Changes to a minibinder against the twitching motility protein PilT

The target was PilT from Verrucomicrobiales, or possibly one domain of it: MAWVVDSCILLDIALADPQFGSASAQCVASRLADGVVACPVSQIEIVPQFGGQMAQVRHFLKQSGIQHHIDWIEADTEAAADGWAAYVKAKRAGQTLKRPIADIQIGGFALRFQDIITRNPDDFRPWFPGLVIIEP

The starting design was a 94-residue minibinder: GDDELIEELKGASPEQAALFKERLAEAPPEEELGNGDPAAMLSLYGKLIKAFPDVFADEENREELFEAFKSNDPAAIFRLAAKKVEEVRRERAQ

The two are predicted to dock like this:
């Protein structure tokens, strides 16, 4: 089963983060044989670091062996909507958190693959408790 | 470059593979390999496992290549890949 990679992992690698770059690259590399996927939302999120140019994003992903042509489907919308509803309920109960719209979308997509690679597990776990989360 | 070399090896006969293995066993100039940059290391690793599926479909060989990857030294990855390619191709030539 393929692994979905969060935006932060992509940036760790692309920007050669001095703390996380090598660990994030190792985590992705060890899973390339199973497949690693960057969902559409993560591709959008990272584009500012590539001068706003999707062609450069796609080049980076291609060179890294990361799949980036997996389409968003209706099931992903339904999963993201469930995660968003859970967030709104938690917010109304006074558990004020960041506004996690991108993470909710990424987690919704990732749920179809049952897994995600991220450095920020708390951005996904409350809204997607069935999601397998791997930290580099 | 390395991409062109790897693509040539995908269709190579045993003799052609042996010649390209000599190039892989030699440490390429550092400027061709990069300097341990995470994106370059990931790209190199991914291209090697794709170019030599007869070698790196074996989980043990992939794990050894991954251990070399952890060194962040591109030359170490190339040397290990060349060693494993030679071992597999030599065994099949017997």
């Amino acid at each position: 089963m393929a692994w979905v990679v969060d935006s932060c992992i992509l940036l760790d690698i692309a920007l050669a983060d001095p703390q996380f770059g090598s660990a994030s690259a190792q985590c992705v590399a060890s899973r390339l044989a199973d497949g690693v996927v960057a969902c559409p939302v993560s591709q959008i999120e990272i584009v500012p670091q590539f001068g706003g140019q999707m062609a450069q994003v796609r080049h980076f992903l291609k060179q890294s062996g990361i799949q980036h042509h997996i389409d968003w489907i209706e099931a992903d919308t339904e999963a993201a909507a469930d995660g968003w509803a859970a967030y709104v309920k938690a917010k109304r109960a006074g558990q004020t958190l960041k506004r996690p719209i991108a993470d909710i979308q990424i987690g919704g997509f990732a749920l179809r693959f049952q897994d995600i690679i991220t450095r920020n597990p708390d951005d996904f776990r409350p809204w997607f408790p069935g999601l397998v989360i791997i930290e580099p | 470059g390395d991409d062109e070399l790897i693509e040539e090896l995908k269709g190579a006969s045993p003799e052609q593979a042996a010649l390209f293995k000599e190039r892989l066993a030699e440490a390429p100039p550092e400027e061709e390999l990069g300097n341990g940059d995470p994106a370059a290391m990931l790209s190199l690793y991914g291209k090697l496992i794709k170019a030599f599926p007869d070698v790196f479909a074996d989980e043990e060989n992939r794990e050894e290549l991954f251990e070399a990857f952890k060194s962040n030294d591109p030359a170490a990855i190339f040397r290990l890949a060349a060693k494993k390619v030679e071992e597999v191709r030599r065994e099949r030539a017997q």

All structures and binding outcomes here were predicted computationally, and none was measured in an experiment.

The site centered on a target helix that presented A25, Q26, V28, A29, S30, L32 and A33, with I13, A16, G21, Q63 and S64 nearby. From helix 3 of the binder, P38, L42 and Y45 lay against the largely nonpolar part of this surface, while S43 and K47 hydrogen-bonded to target Q63. Binder helix 5 set R62, F66, F69 and K70 along the stretch from A25 to A33. Every change below was made in the binder, on the running best, which at first was the starting design.

The first variant, F69I, was a poorer predicted binder. The phenylalanine ring had covered target A25, Q26 and A29, whereas isoleucine only grazed Q26. Binder P38 picked up target S22 and binder I49 picked up target L32, apparently without making up the loss. A short, branched side chain probably could not reach across those small alanines as the ring did.

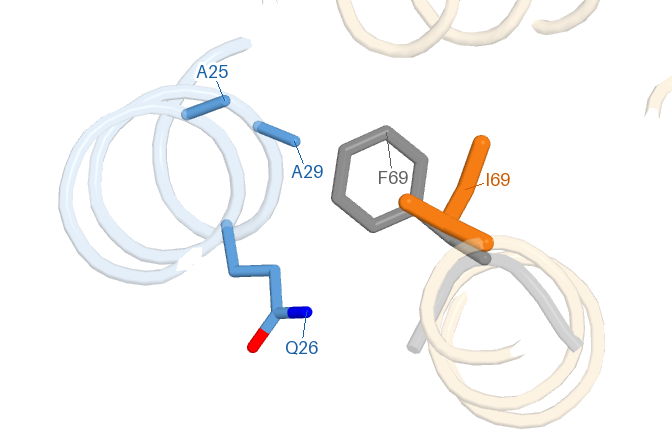
F69I beside target A25, Q26 and A29, with the old side chain in gray, the new one in orange and target residues in blue. These views use one predicted model apiece and draw its polar contacts as dashes; the description keeps to bonds found in a majority of the models.

K47P, R62N and N72R together made a far poorer predicted binder. K47 had hydrogen-bonded to target Q63, R62 had rested on A33, and N72 had brushed S22. The variant could not be placed reliably on the target. A proline inside helix 3 was a likely culprit, since it interrupts backbone hydrogen bonding, but its effect was not separated from the others.

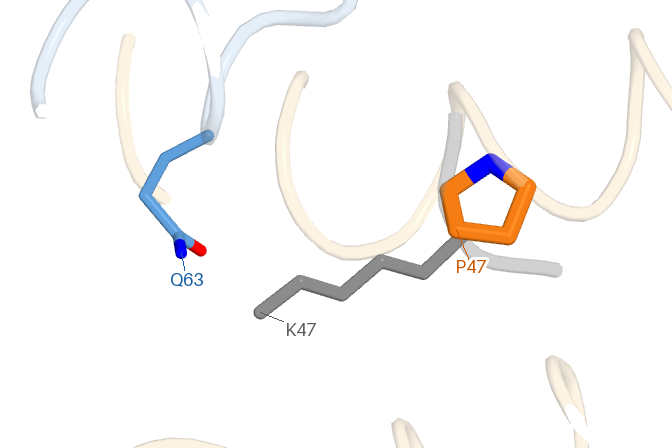
The K47P change, shown with target Q63.

With L42E alone, the design became a far poorer predicted binder. The leucine had been nestled among target I13, V28, A29, L32 and S64, and with glutamate there was no dependable model of the complex. Burying a carboxylate among mostly aliphatic side chains would be expected to cost a great deal.

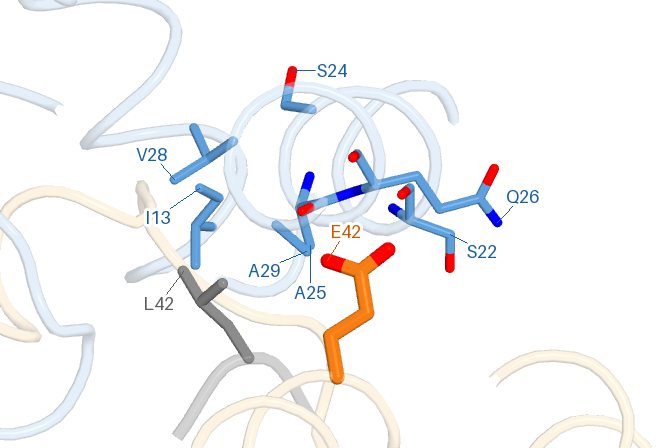
L42E laid onto the earlier design's pose, with target residues including I13, A25, V28 and A29.

A81L left predicted binding about where it was and was not kept. Neither residue at this helix 6 position made a lasting contact with the target. Elsewhere, binder K47 lost its hydrogen bond to target Q63, R62 came off A33 and F69 came off A25, which suggested that those particular contacts were dispensable.

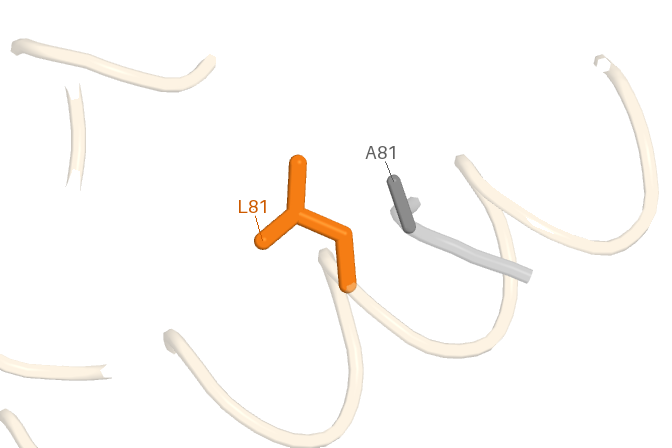
The A81L change, with no target residue close enough to draw.

D2V gave a better predicted binder and became the running best. Position 2 lay in helix 1, and neither aspartate nor valine engaged the target consistently. The change removed a negative charge near the amino terminus, but the contacts did not explain the gain.

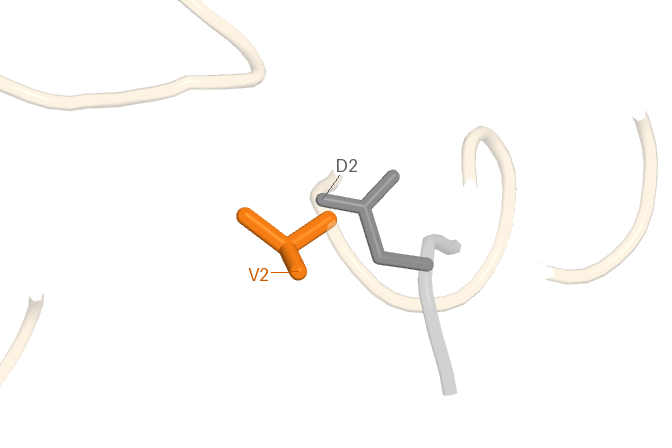
The D2V change, with no target residue close enough to draw.

The K70A variant was a poorer predicted binder than this new running best. The lysine, in helix 5, had lain against target Q26, which alanine scarcely reached. The long methylene chain of lysine can serve as a packing surface, and its loss was the likely cost.

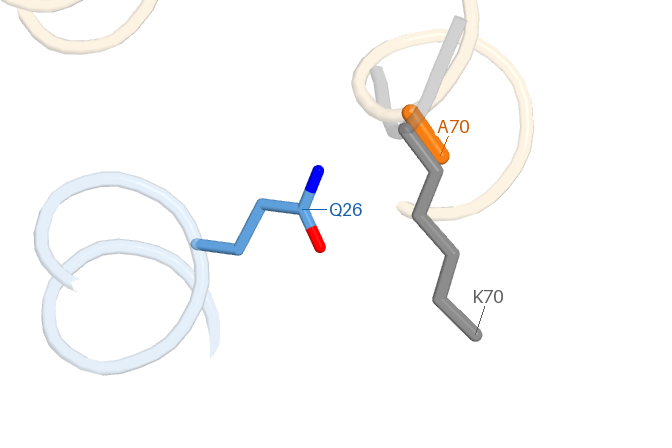
The K70A change beside target Q26.

Combining L42F, Y45M and N72S produced a far poorer predicted binder. In the running best, L42 filled the hydrophobic patch around target V28, Y45 covered A29 and L32, and the loop residue N72 hydrogen-bonded to S22. No convincing bound arrangement emerged for the variant. Phenylalanine may have fitted the leucine's space badly, though any of the changes could have contributed.

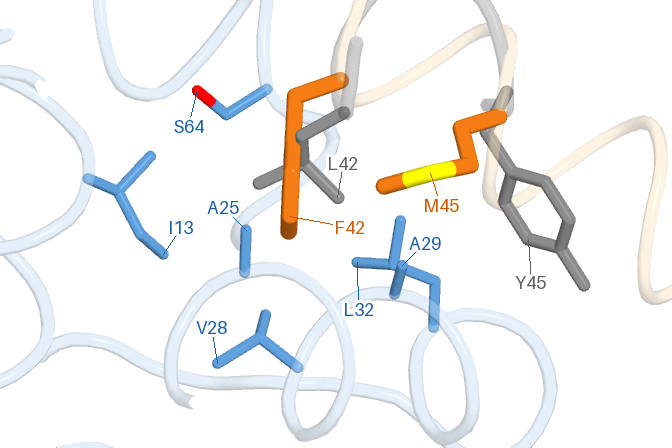
L42F and Y45M with target I13, A25, V28, A29, L32 and S64.

A39I, Y45E and G46F, all in helix 3, also yielded a far poorer predicted binder. A39 had been just within reach of target I13 and F60, and G46 just within reach of L32. The variant's position on the target was uncertain, so I could only infer that the added bulk, or a charge replacing the ring over A29 and L32, spoiled the fit.

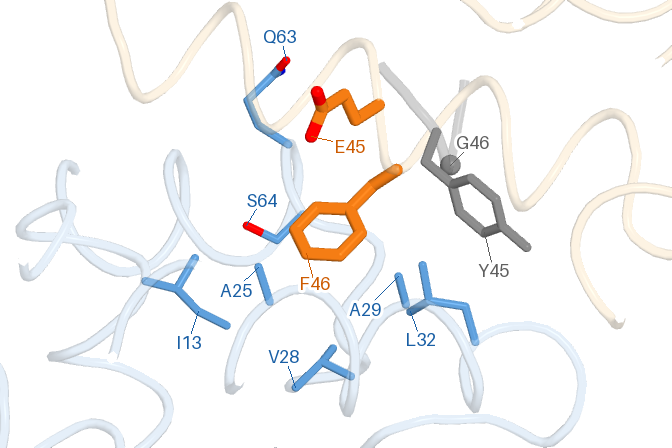
G46F and Y45E with target residues including A29, L32, Q63 and S64.

L42M on its own was a far poorer predicted binder. The leucine's contacts with target I13, V28, A29, L32 and S64 gave way to an unreliable complex. Methionine is nonpolar and similar in size, so charge could not be the whole story at this position. Taken with L42E, the result suggested that the patch needed the branched shape of leucine as well as its hydrophobicity.

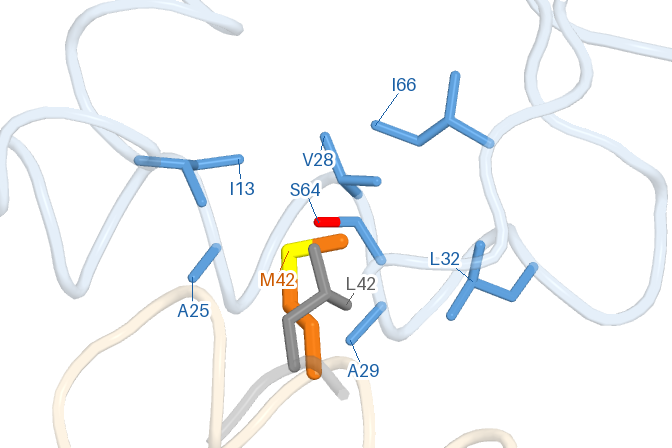
L42M among target I13, A25, V28, A29, L32, S64 and I66.

Y45R turned the running best into a far poorer predicted binder. Tyrosine had offered a flat ring to target A29 and L32, and with arginine the binder found no well-defined position. A flexible, charged side chain was presumably a bad cover for those nonpolar residues.

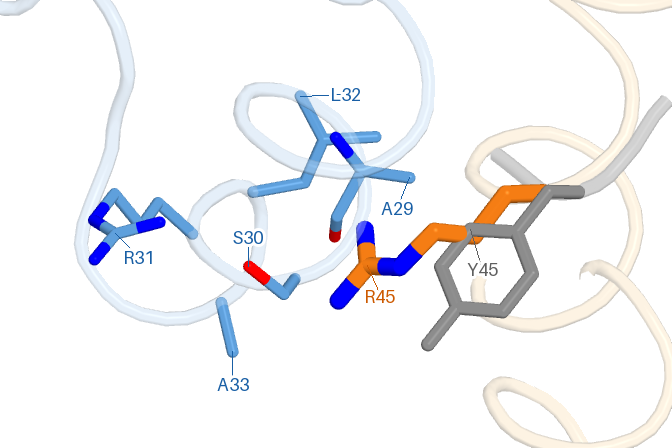
Y45R laid onto the earlier design's pose, with target A29, S30, R31, L32 and A33.

A39P was neither a better nor a poorer predicted binder to any clear degree, and alanine stayed. Where alanine had only skimmed target I13 and F60, proline settled against I13 and A16. Proline is often tolerated near the start of a helix, which may be why it did no harm, but the closer contact brought no evident benefit.

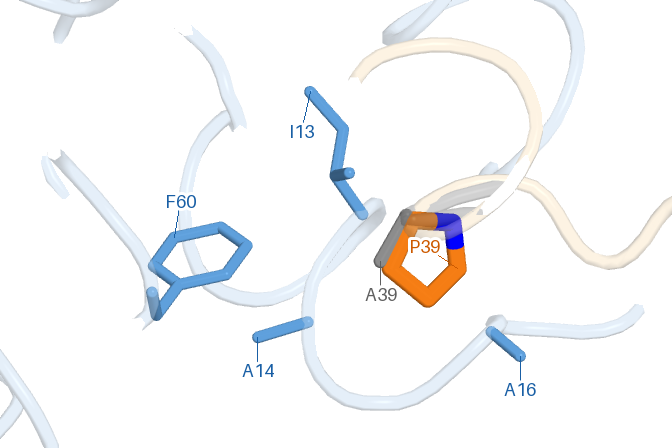
The A39P change with target I13, A14, A16 and F60.

The variant carrying S43E, Y45G and K70R was a far poorer predicted binder. S43 had hydrogen-bonded to the backbone of target Q63, Y45 had covered A29 and L32, and K70 had leaned on Q26. The new contacts could not be read with confidence. Glycine both removes the ring and tends to loosen a helix, though losing the serine's hydrogen bond may also have mattered.

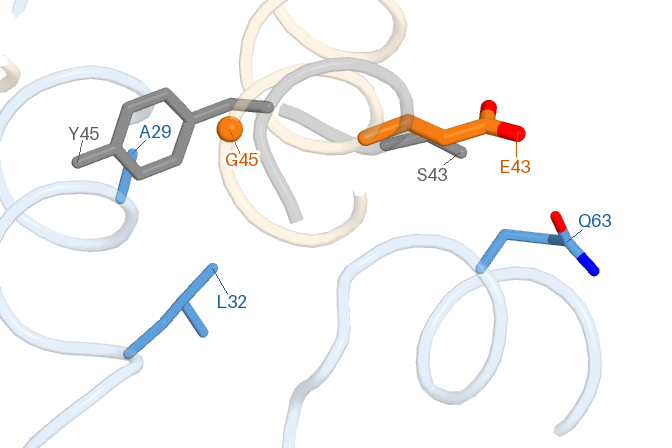
S43E and Y45G with target A29, L32 and Q63.

F20V, G46R and F66A together made a better predicted binder, and all were carried forward with D2V. Glycine 46 had hardly met target L32, whereas arginine reached across to hydrogen-bond with the backbone of K62 and lie along S64 and G65. Binder I49 gained contact with target L32, while K47 lost its bond to Q63. At position 66, alanine kept the contact with target S30 but gave up Q26 and A29. Position 20, in helix 2, had no persistent target contact either way. The arginine's reach was an attractive explanation, but no variant isolated it.

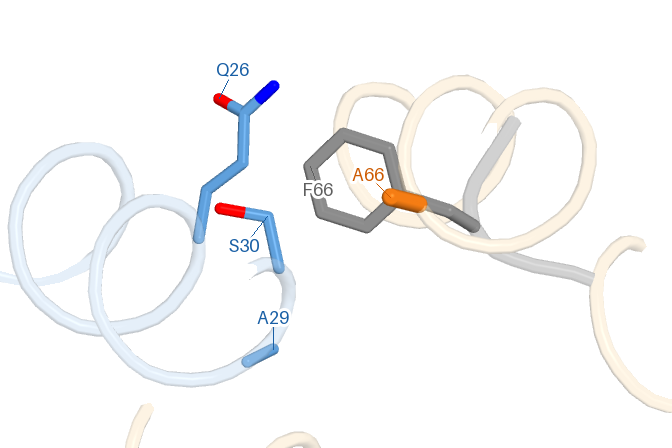
The F66A change with target Q26, A29 and S30.

On that background, A39W, Y45I and F69S gave a far poorer predicted binder. The tryptophan lay against target I13, H59, F60 and Q63, and hydrogen-bonded to S64 and the backbone of F60. Isoleucine 45 still met target A29, and binder R62 gained A33. However, serine 69 kept only a glancing contact with target Q26, and binder I49 came away from L32. Losing the ring over A25 and A29 echoed F69I and may have outweighed the new contacts, although the tryptophan or the isoleucine could also have been harmful.

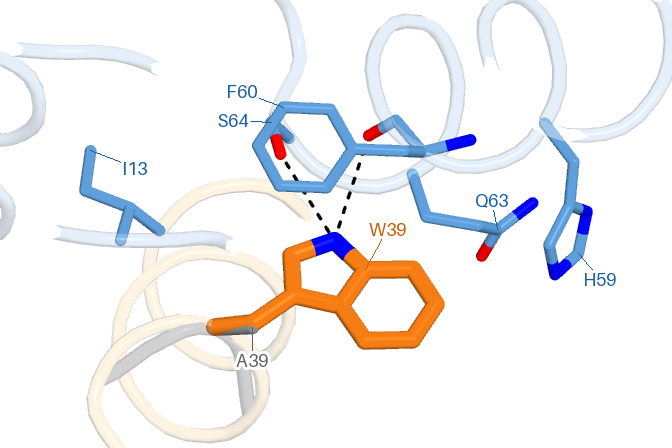
The A39W change with target I13, H59, F60, Q63 and S64.

Y45D, made singly, resulted in a far poorer predicted binder. The tyrosine had been resting on target A29, and the aspartate variant had no trustworthy placement. Since arginine had fared similarly, the trouble was probably the loss of a large, uncharged ring, whatever the sign of the charge replacing it.

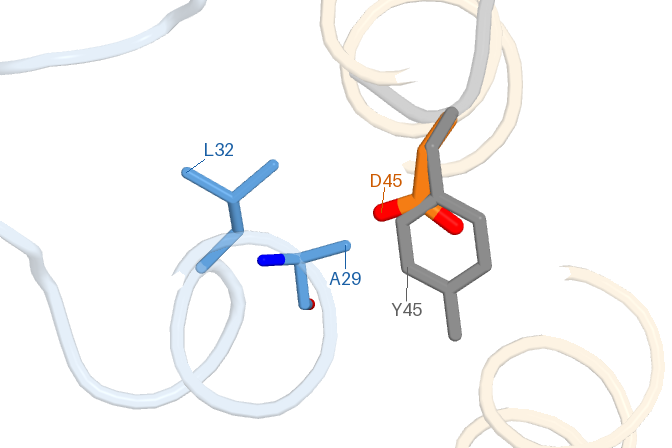
The Y45D change beside target A29 and L32.

With L42R, R46T and I49E, the design was again a far poorer predicted binder. These changes put charges where L42 and I49 had met the nonpolar surface around target L32, and removed the arginine that reached K62, S64 and G65. The complex was too uncertain to interpret, but the earlier single changes at position 42 suggested that losing the leucine might have been enough.

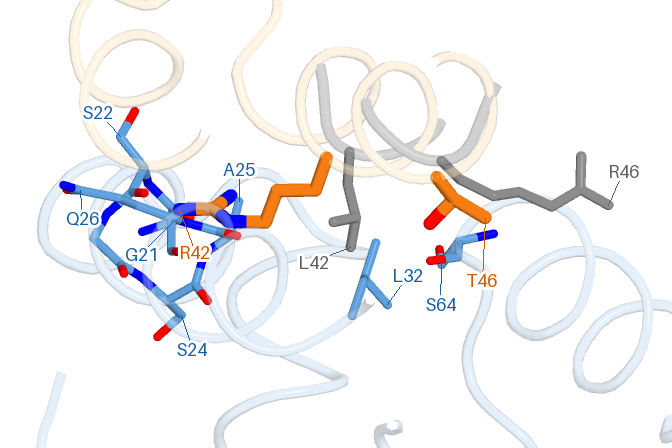
L42R and R46T laid onto the earlier design's pose, with target G21 through Q26, L32 and S64.

D58N made no appreciable difference to predicted binding and was not retained. This binder loop position had no regular contact with the target as either the acid or the amide, consistent with its charge mattering little.

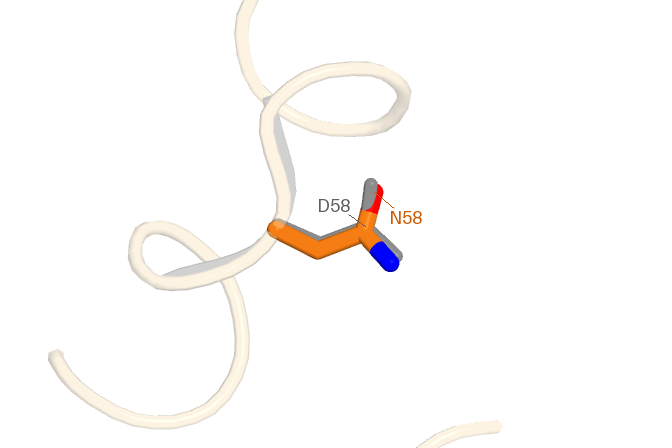
The D58N change, with no target residue close enough to draw.

K50E was a better predicted binder and took over as the running best. Neither lysine nor glutamate held a contact with the target, but binder R46, one turn away on helix 3, gained a hydrogen bond to the backbone of target Q63. Replacing a neighboring positive charge with a negative one may have steadied the arginine, though that remained an inference.

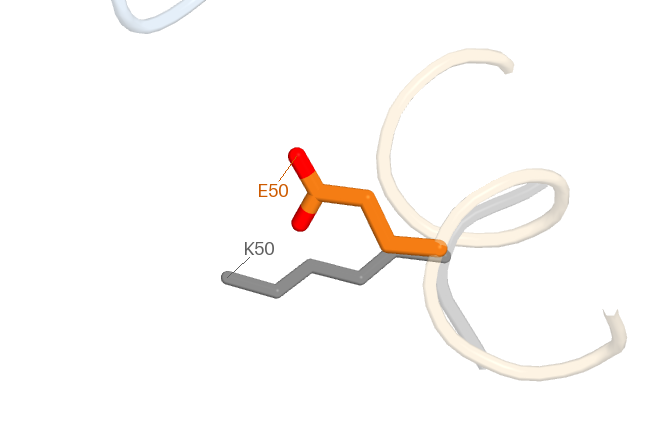
The K50E change, with no target residue close enough to draw.

A66L came out about level with the running best as a predicted binder, so alanine remained. Leucine kept the contact with target S30 and recovered the one with A29 that the original phenylalanine had made. Extra nonpolar bulk at this spot on helix 5 seemed to add little.

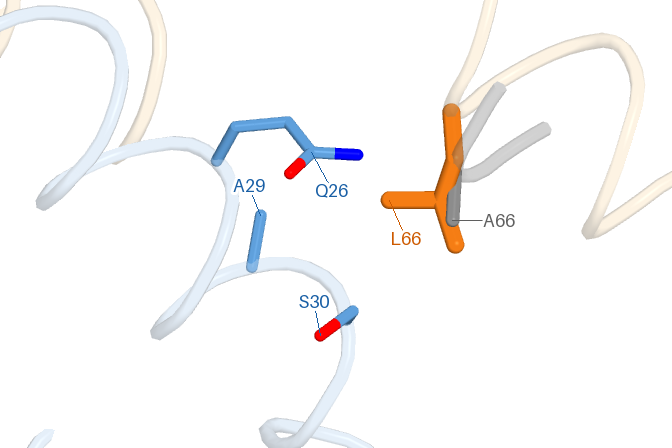
The A66L change with target Q26, A29 and S30.

The best design overall carried D2V, F20V, G46R, K50E and F66A. It was a far better predicted binder than the starting design, and its interface was modelled with confidence.

Its sequence was: GVDELIEELKGASPEQAALVKERLAEAPPEEELGNGDPAAMLSLYRKLIEAFPDVFADEENREELAEAFKSNDPAAIFRLAAKKVEEVRRERAQ

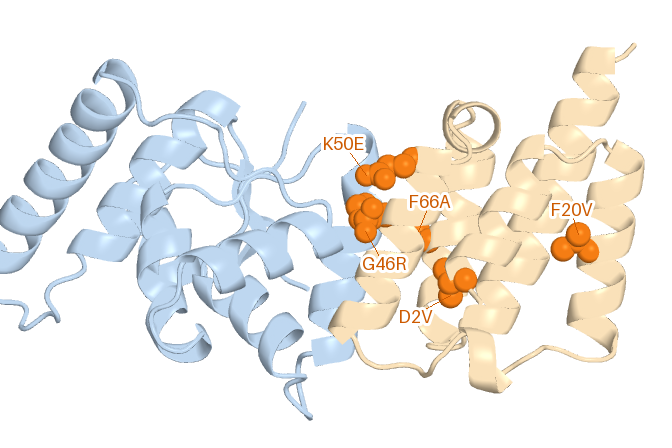
The whole final complex, with the target in pale blue, the binder in pale orange and side chains that differ from the start as orange spheres.

Against this target, the predictions favored a closely fitted nonpolar center. That meant leucine at binder position 42 among target I13, V28, A29, L32 and S64, a tyrosine ring at 45 over A29, and a phenylalanine ring at 69 across A25, Q26 and A29, with a long side chain such as lysine at 70 against Q26. Around that center, the best design had P38 on target I13, A16 and G21, I49 on L32 and A33, and S43 bonded to the Q63 backbone, though none of these was tested alone. At the polar edge, the predictions favored glutamate at 50 alongside arginine at 46, which ended up hydrogen-bonded to both the backbone and side chain of target Q63. Position 66 accepted alanine or leucine, and position 39 alanine or proline. The changes to avoid, by these predictions, were charge at 42 or 45, even a conservative swap to methionine at 42, and smaller side chains at 69 or 70.